Biochemist: A lone phenylalanine sits in one of the strands that make up this site. What protein are we looking at?

Structural biologist: The target is a jacalin-type lectin domain-containing protein from Flavobacteriales, or possibly one domain of it, and the binder is a 65-residue minibinder. All structures and binding outcomes here are computed, with no experiment behind them.

Biochemist: The target sequence is: MNHYIIKSIGGGGGSLFDMSTVQSVGIHAGKYVDQIIINGVTHGGGGGDNDGTLILEDDEFVERIDYRAGKYIDYIKFTTNKNRSIAGGGRGGSENTIDGKLIAISGQSGEYVDSLNFLLETN

The starting binder, our first running best, is: MSKEEKVQKEIEKLSLVLLYKGFTLKEIIFGIGEAASEALTEIYYEDGFEPHDKVMHVNIPDKIN

Structure prediction before any mutation:
């Protein structure tokens, strides 16, 4: 039996972007997460500071996600099985944690990243 | 068994059929994930702009014995 979760966080605004696997993830953020950049494809608006890009190695995967969310994604941190991480955003909302092997991400975005959906393998 | 559990069991049966037809586990869960994500987004959009934090469990059997 293979166990997965789909974790959906954030608000209902913005426009849907399709689900994709994750080979790299980038963040531009300030008070909120302004952009998430998945495999070089930008979702969100043009604001925020560039918090960098995490390029996953062949045997590397995101295994933990810390977030704060409300109407928008306030903060997100991706941590890998190799203890590498990328994070960005503000201090709004309450911090939460999701554990699991990140397979794919979709969401909604506009001026900011409004919501994110994570497909995780949890065994 | 709740109605949600019955639907989960029907998805499990379909997943076995797809495995038998040669689809990979990744292809199957990706398709389920895409459909669920789009549906959840539409549901929360129609409820207005209230924040959400939801989890949905999806279990896929191993290959047929």
């Amino acid at each position: 039996m293979n166990h997965y979760i789909i974790k959906s966080i954030g608000g209902g605004g913005g426009s849907l972007f399709d689900m994709s696997t994750v080979q790299s993830v980038g963040i531009h953020a300030g008070k909120y997460v302004d952009q998430i950049i998945i495999n070089g494809v930008t979702h969100g608006g043009g604001g925020g500071d560039n918090d960098g890009t995490l390029i996953l190695e062949d045997d590397e995967f995101v295994e933990r996600i810390d977030y704060r969310a409300g109407k928008y994604i306030d903060y997100i941190k991706f941590t890998t099985n190799k203890n590498r991480s990328i994070a960005g955003g503000g201090r709004g909302g309450s911090e939460n944690t999701i554990d699991g092997k990140l397979i794919a991400i979709s969401g909604q975005s506009g001026e900011y990243v409004d919501s994110l959906n994570f497909l995780l393998e949890t065994n | 068994m709740s109605k949600e559990e019955k639907v989960q069991k029907e998805i499990e049966k379909l997943s076995l059929v797809l495995l038998y037809k040669g689809f990979t586990l990744k292809e199957i869960i990706f398709g389920i994930g895409e459909a669920a994500s789009e549906a959840l987004t539409e549901i929360y959009y129609e409820d207005g702009f209230e924040p959400h934090d939801k989890v949905m469990h999806v279990n896929i059997p191993d290959k047929i014995n």

How does the design with binder His52 to Trp bind compared with the start?

Structural biologist: It is predicted to bind more weakly. The edit puts a bulky indole in place of a smaller, more polar ring in a loop. Neither design has a reliable placement on the target, so contacts cannot explain the drop.

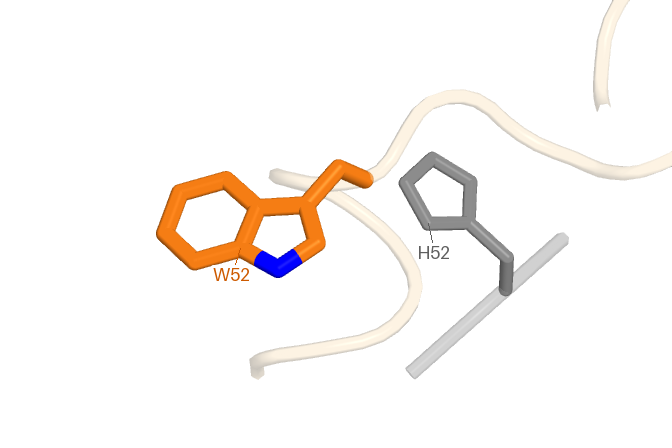
Binder His52 to Trp, with the old binder laid onto the new pose, the old side chain gray and the new one orange; target residues, blue in close-ups, are too distant to appear. Dashes in these pictures mark polar contacts in a single prediction; only those that persist from model to model count as bonds in the text.

Biochemist: Does binder Phe30 to Leu sacrifice binding strength?

Structural biologist: Yes, predicted strength is sacrificed. This position in the second helix stays hydrophobic but loses its aromatic ring. With both poses uncertain, I cannot say what either side chain touches.

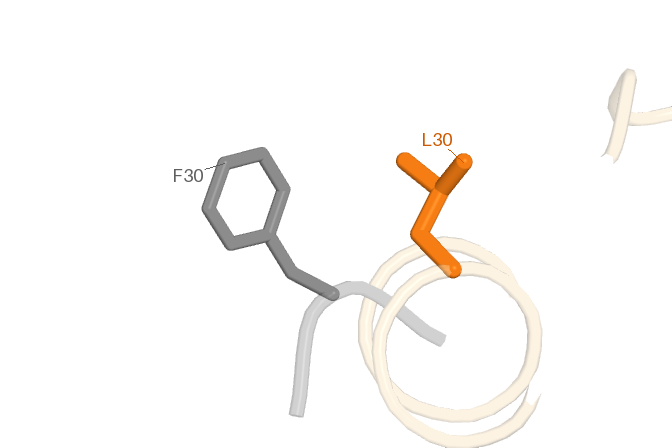
Binder Phe30 to Leu, with the old binder laid onto the new pose and no target residue close enough to draw.

Biochemist: Up, down or flat: binding after binder His52 to Gln?

Structural biologist: Down, by prediction, and again without a dependable pose. Glutamine can still make hydrogen bonds, and tryptophan keeps a ring, so perhaps neither property alone replaces histidine in this loop.

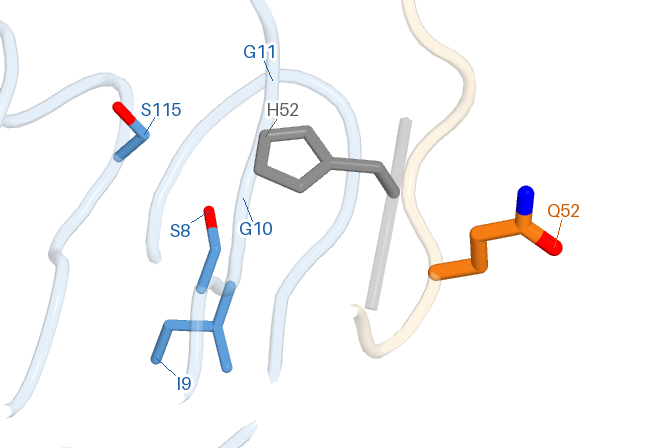
Binder His52 to Gln, with target Ser8, Ile9, Gly10, Gly11 and Ser115.

Biochemist: What is the effect of binder Asp62 to Glu on binding?

Structural biologist: Negative, as modelled. This loop residue near the binder's end keeps its charge and grows by one methylene. The docking is unresolved before and after, so the cause stays open.

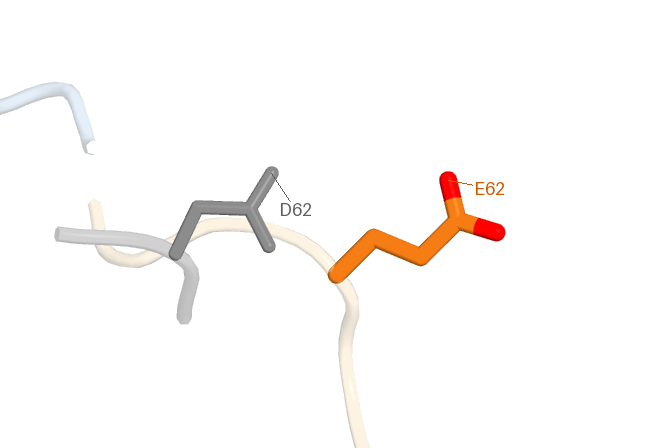
Binder Asp62 to Glu, with the old binder overlaid on the new pose and no target residue within drawing range.

Biochemist: Is binder Asp62 to Trp an improvement over the running best?

Structural biologist: No, it is a predicted step backward, and its placement is also uncertain. Both replacements are larger than aspartate, which may mean that a short side chain suits this position.

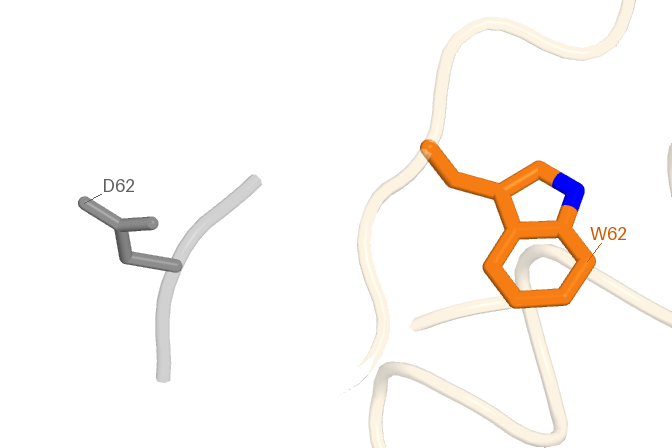
Binder Asp62 to Trp, with the old binder laid onto the new pose and no target residue near enough to show.

Biochemist: How does the design with binder Met56 to Tyr compare?

Structural biologist: It is expected to bind more weakly. A flexible side chain in the binder's strand becomes a rigid ring with a hydroxyl, but there is no trustworthy pose to show why that costs anything.

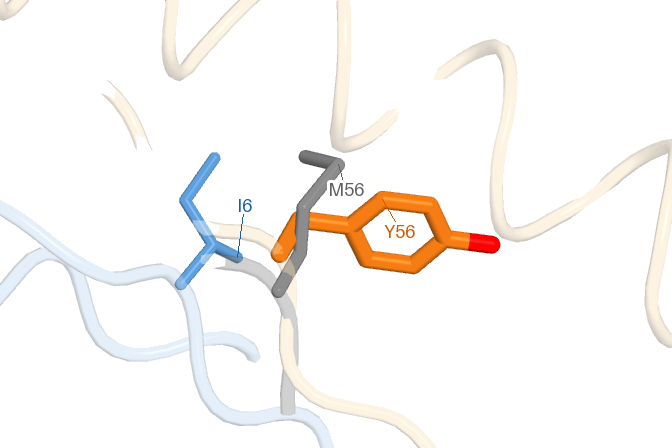
Binder Met56 to Tyr, with target Ile6.

Biochemist: Does binder Ile60 to Tyr give up binding strength?

Structural biologist: Yes, in the prediction it does. Branched residues such as isoleucine suit strands, but tyrosine generally does too, and neither design docks convincingly enough to offer an explanation. The start remains the running best.

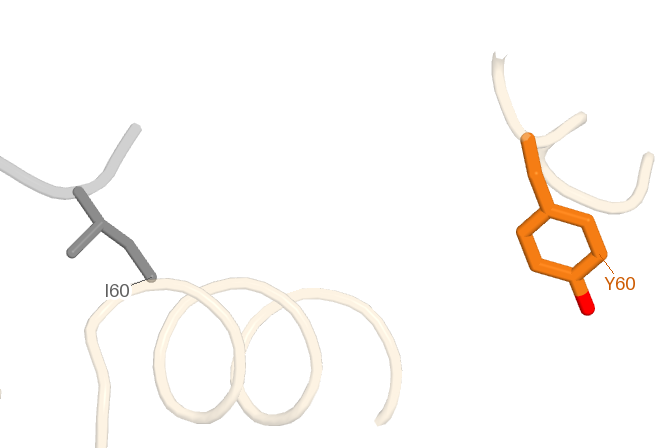
Binder Ile60 to Tyr, with the old binder overlaid on the new pose and no target residue close enough to draw.

Biochemist: Is binding up, down or flat after binder Phe49 to Gly?

Structural biologist: Up, as computed, so this design becomes the running best. With phenylalanine the pose is uncertain, whereas Gly49 makes a backbone-to-backbone hydrogen bond with target Gly12. Both residues sit in loops. My inference is that shedding the ring, or gaining glycine's backbone freedom, lets the binder approach this glycine-rich stretch of the target.

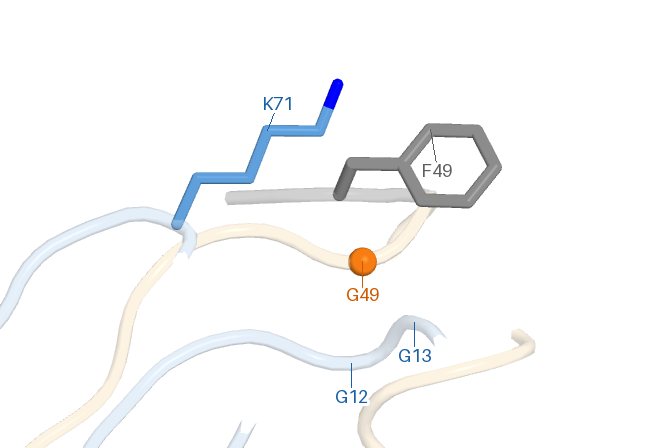
Binder Phe49 to Gly, with target Gly12, Gly13 and Lys71.

Biochemist: With Gly49 carried forward, what is the effect of binder Thr41 to Ala?

Structural biologist: Positive, by a large predicted margin, and the edit is kept. Thr41, in the second helix, hydrogen-bonds to target Gln108 and rests against it. Alanine retains the packing without the bond. It favors helices more than threonine does and takes less room, either of which might outweigh the lost hydrogen bond.

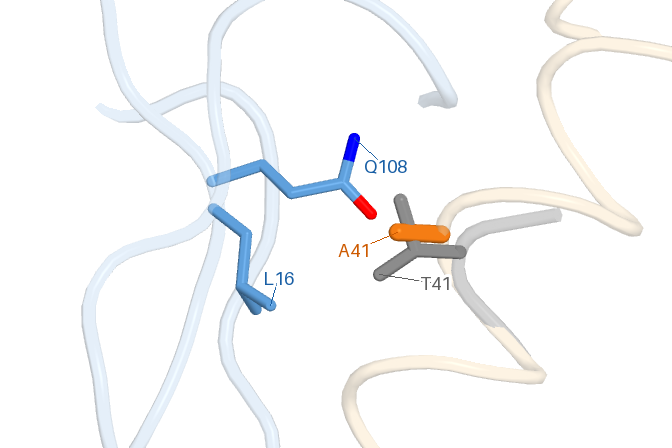
Binder Thr41 to Ala, with target Leu16 and Gln108.

Biochemist: Does binder Gly33 to Phe improve on the running best, which now has Gly49 and Ala41?

Structural biologist: Yes, it is a large predicted improvement, and it is carried forward. Gly33, also in the second helix, only grazes target Ile6 and Met19. Phenylalanine packs against both, and against target Ala104, Ile105, Ser106, Asn117, Phe118 and Leu119. The ring probably fills a largely hydrophobic hollow that glycine leaves empty.

Nearby contacts shift too. Binder Phe30 gains target Leu119 while leaving Ser20 and Ala104, and binder Leu25 loses its contact with target Tyr4.

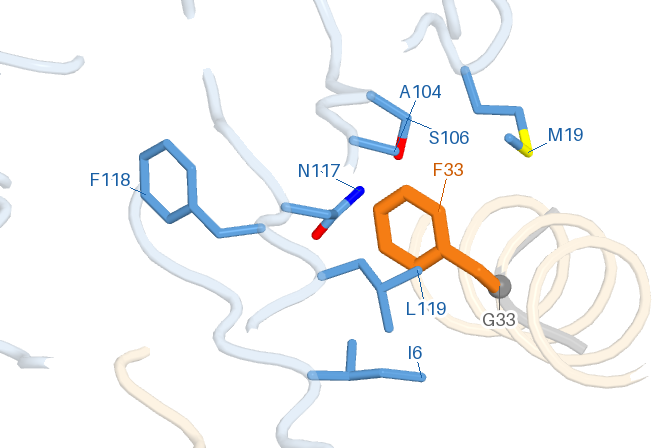
Binder Gly33 to Phe, with target Ile6, Met19, Ala104, Ser106, Asn117, Phe118 and Leu119.

Biochemist: Describe how the design with binder Phe33 to Ser binds, compared with that running best.

Structural biologist: It is predicted to bind far more weakly. The ring's broad packing gives way to a design with no reliable pose. Serine and glycine both fall far short of phenylalanine, which suggests that this spot needs hydrophobic bulk. Phe33 stays.

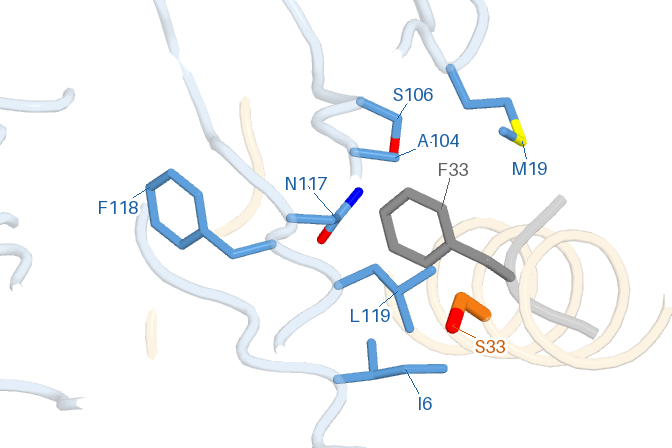
Binder Phe33 to Ser, laid onto the earlier design's pose, with target Ile6, Met19, Ala104, Ser106, Asn117, Phe118 and Leu119.

Biochemist: Does binder Pro51 to Tyr sacrifice strength?

Structural biologist: No, predicted strength is about preserved. The loop proline lies against target Gly70, and tyrosine also reaches target Gly10 and Ala69. Such small residues may offer a ring little burial, so the wider contact brings no clear benefit. The running best keeps proline.

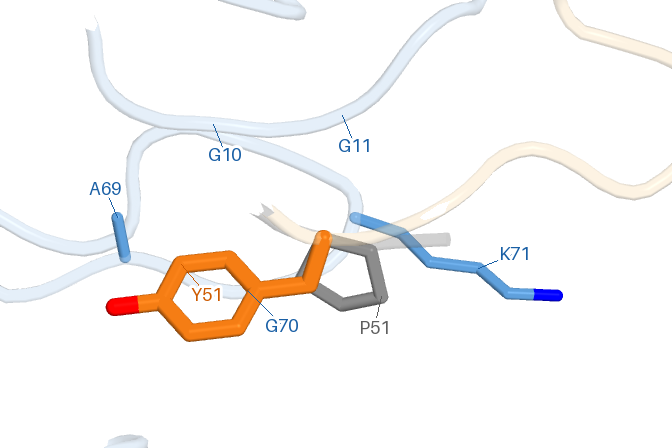
Binder Pro51 to Tyr, with target Gly10, Gly11, Ala69, Gly70 and Lys71.

Biochemist: Up, down or flat after binder Lys54 to Tyr?

Structural biologist: Essentially flat in the prediction, so lysine stays. Either residue pairs with target Ser8 through the strand backbone, which plausibly makes the side chain secondary. Elsewhere, binder Tyr44 gains a hydrogen bond to target Ser8 and packing against target Gly12. The backbone bond from binder Gly49 to that glycine, absent in the running best, also returns. Meanwhile binder His52 loses its hydrogen bond to target Ser8 and its packing against Ser8 and Ile9. These shifts may cancel.

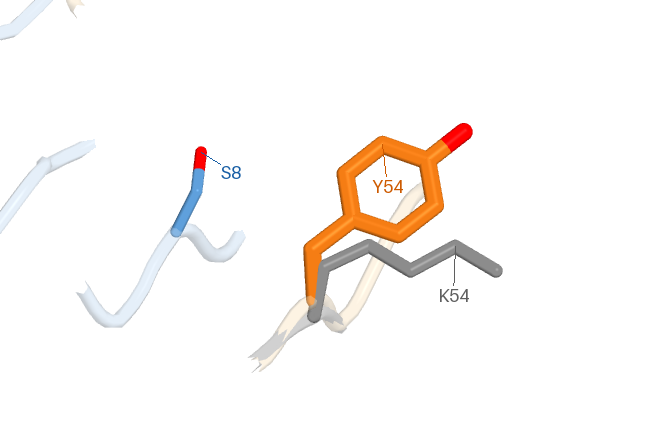
Binder Lys54 to Tyr, with target Ser8.

Biochemist: What is the effect of binder Lys3 to Asn?

Structural biologist: Neutral, as modelled, and the edit is not kept. This position in the first helix has no consistent contact with the target in either form, so losing its charge presumably matters little to the interface.

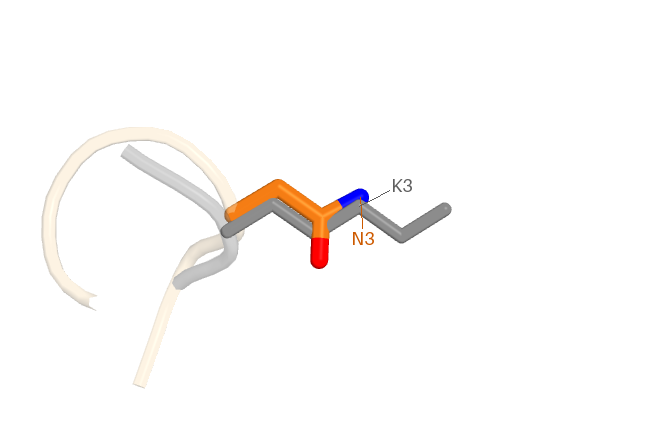
Binder Lys3 to Asn, with no target residue near enough to draw.

Biochemist: Is binder Met56 to Ile an improvement?

Structural biologist: No, it is predicted to be on par, and methionine stays. Both make a backbone hydrogen bond with target Ile6. Isoleucine loses methionine's packing against that residue, while the bond between binder Gly49 and target Gly12 reappears. Backbone pairing may matter most here, although tyrosine's poorer result in the starting design warns that not every side chain will do.

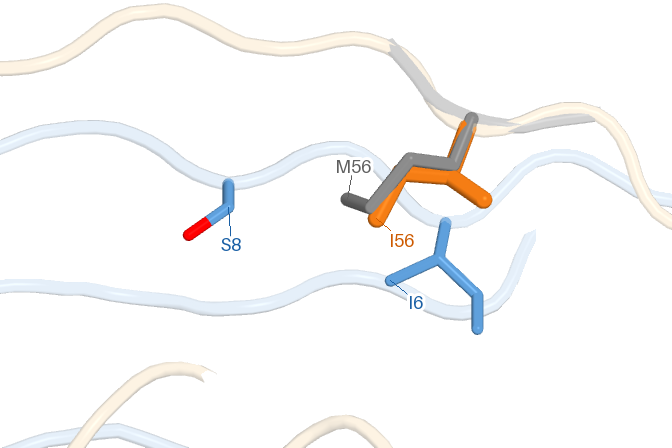
Binder Met56 to Ile, with target Ile6 and Ser8.

Biochemist: How does the design with binder Leu25 to Phe compare with the running best?

Structural biologist: Its computed binding is weaker, so leucine stays. From the second helix, Leu25 sits against target Asn2, which phenylalanine only brushes. Binder Ile60 gains packing against target Tyr4, evidently without making up the difference. A flat, rigid ring may fit this polar edge of the site less well.

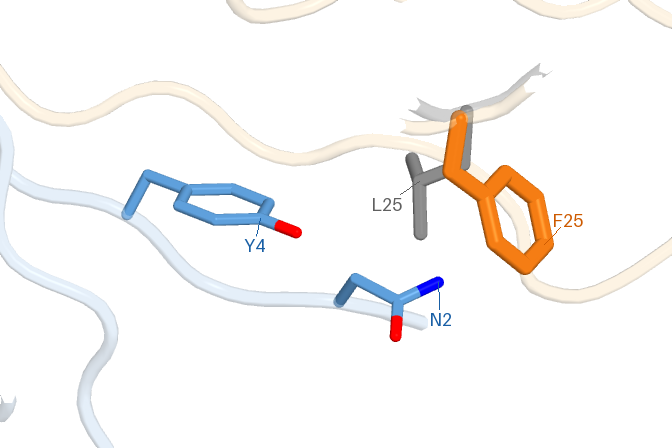
Binder Leu25 to Phe, with target Asn2 and Tyr4.

Biochemist: Does binder Tyr45 to Lys cost any strength?

Structural biologist: No, strength is expected to hold about level. Either loop residue makes only glancing contact with target Gly12, which may be why trading a ring for a charge matters so little. The running best is unchanged.

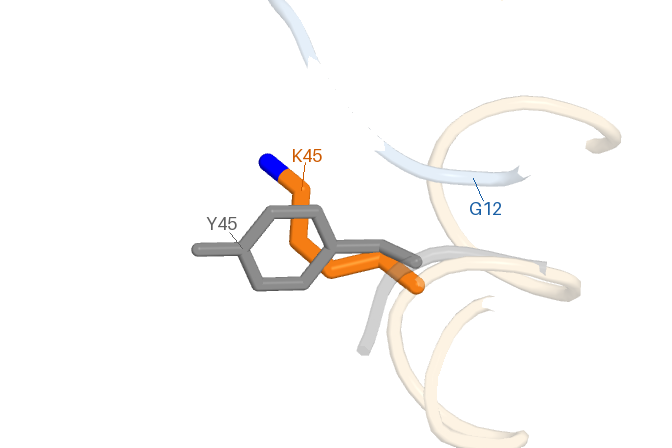
Binder Tyr45 to Lys, with target Gly12.

Biochemist: Is binding up, down or flat after binder Glu12 to Pro?

Structural biologist: Down, by prediction, so glutamate stays. Its faint contact with target Met1 disappears, while binder Gly49 regains the backbone bond to target Gly12. Those changes hardly explain the drop. More likely proline, which lacks a backbone amide hydrogen, disturbs the first helix, where this residue sits.

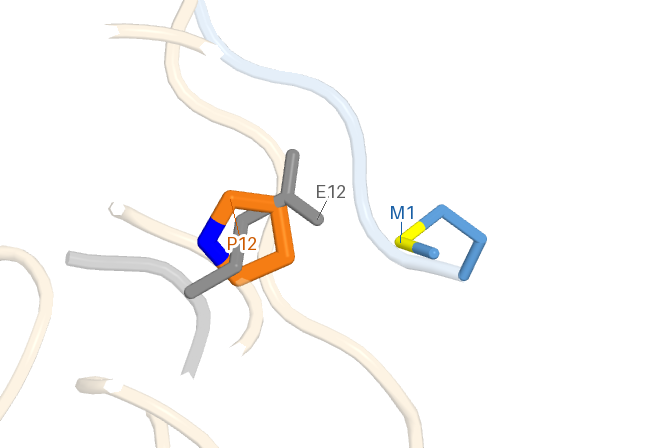
Binder Glu12 to Pro, with target Met1.

Biochemist: Which design is best overall?

Structural biologist: The one combining Phe49 to Gly, Thr41 to Ala and Gly33 to Phe. It is predicted to bind far better than the start, with a confidently modelled interface.

Its sequence is: MSKEEKVQKEIEKLSLVLLYKGFTLKEIIFGIFEAASEALAEIYYEDGGEPHDKVMHVNIPDKIN

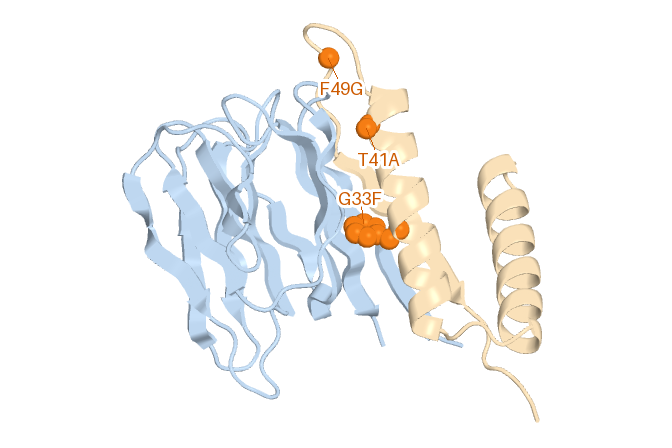
The whole final complex, with the target pale blue, the binder pale orange and the side chains that differ from the start as orange spheres.

Biochemist: What does this target want from a binder?

Structural biologist: The predictions favor a helix with a hydrophobic face, together with a strand that pairs with the target's backbone. On the helix, they favor a large hydrophobic ring at binder position 33, reaching target Ile6, Met19, Phe118 and Leu119. Beside it, binder Phe30 covers target Met19, Thr21, Ile103 and Leu119, and binder Ile29 meets target Tyr4 and Leu119. Further along, binder Ser37 hydrogen-bonds to target Ser106, and the small binder Ala41 fits against target Leu16 and Gln108.

Along the strand, binder Lys54, Met56, Val58 and Ile60 make backbone bonds to target Ser8, Ile6, Tyr4 and Asn2, respectively. Polar side chains flank that pairing. Binder His52 hydrogen-bonds to target Ser8 and Gly10, binder Asp53 forms a salt bridge with target Lys7, and binder Asp62 bonds to target Asn2 and the backbone of Met1. Glycine is favored over phenylalanine at binder position 49, although its backbone bond comes and goes.

Biochemist: And what should a binder avoid?

Structural biologist: Above all, the predictions disfavor glycine or serine at binder position 33 and threonine at 41. They also disfavor phenylalanine at 25 and proline at 12. Leucine at 30, tyrosine at 56 or 60 and the replacements tried at 52 and 62 fare worse too, though only in designs without a reliable pose. The edits at 3, 45, 51 and 54, and isoleucine at 56, make little difference. Added bulk is favored where the target appears to have a hydrophobic hollow to receive it.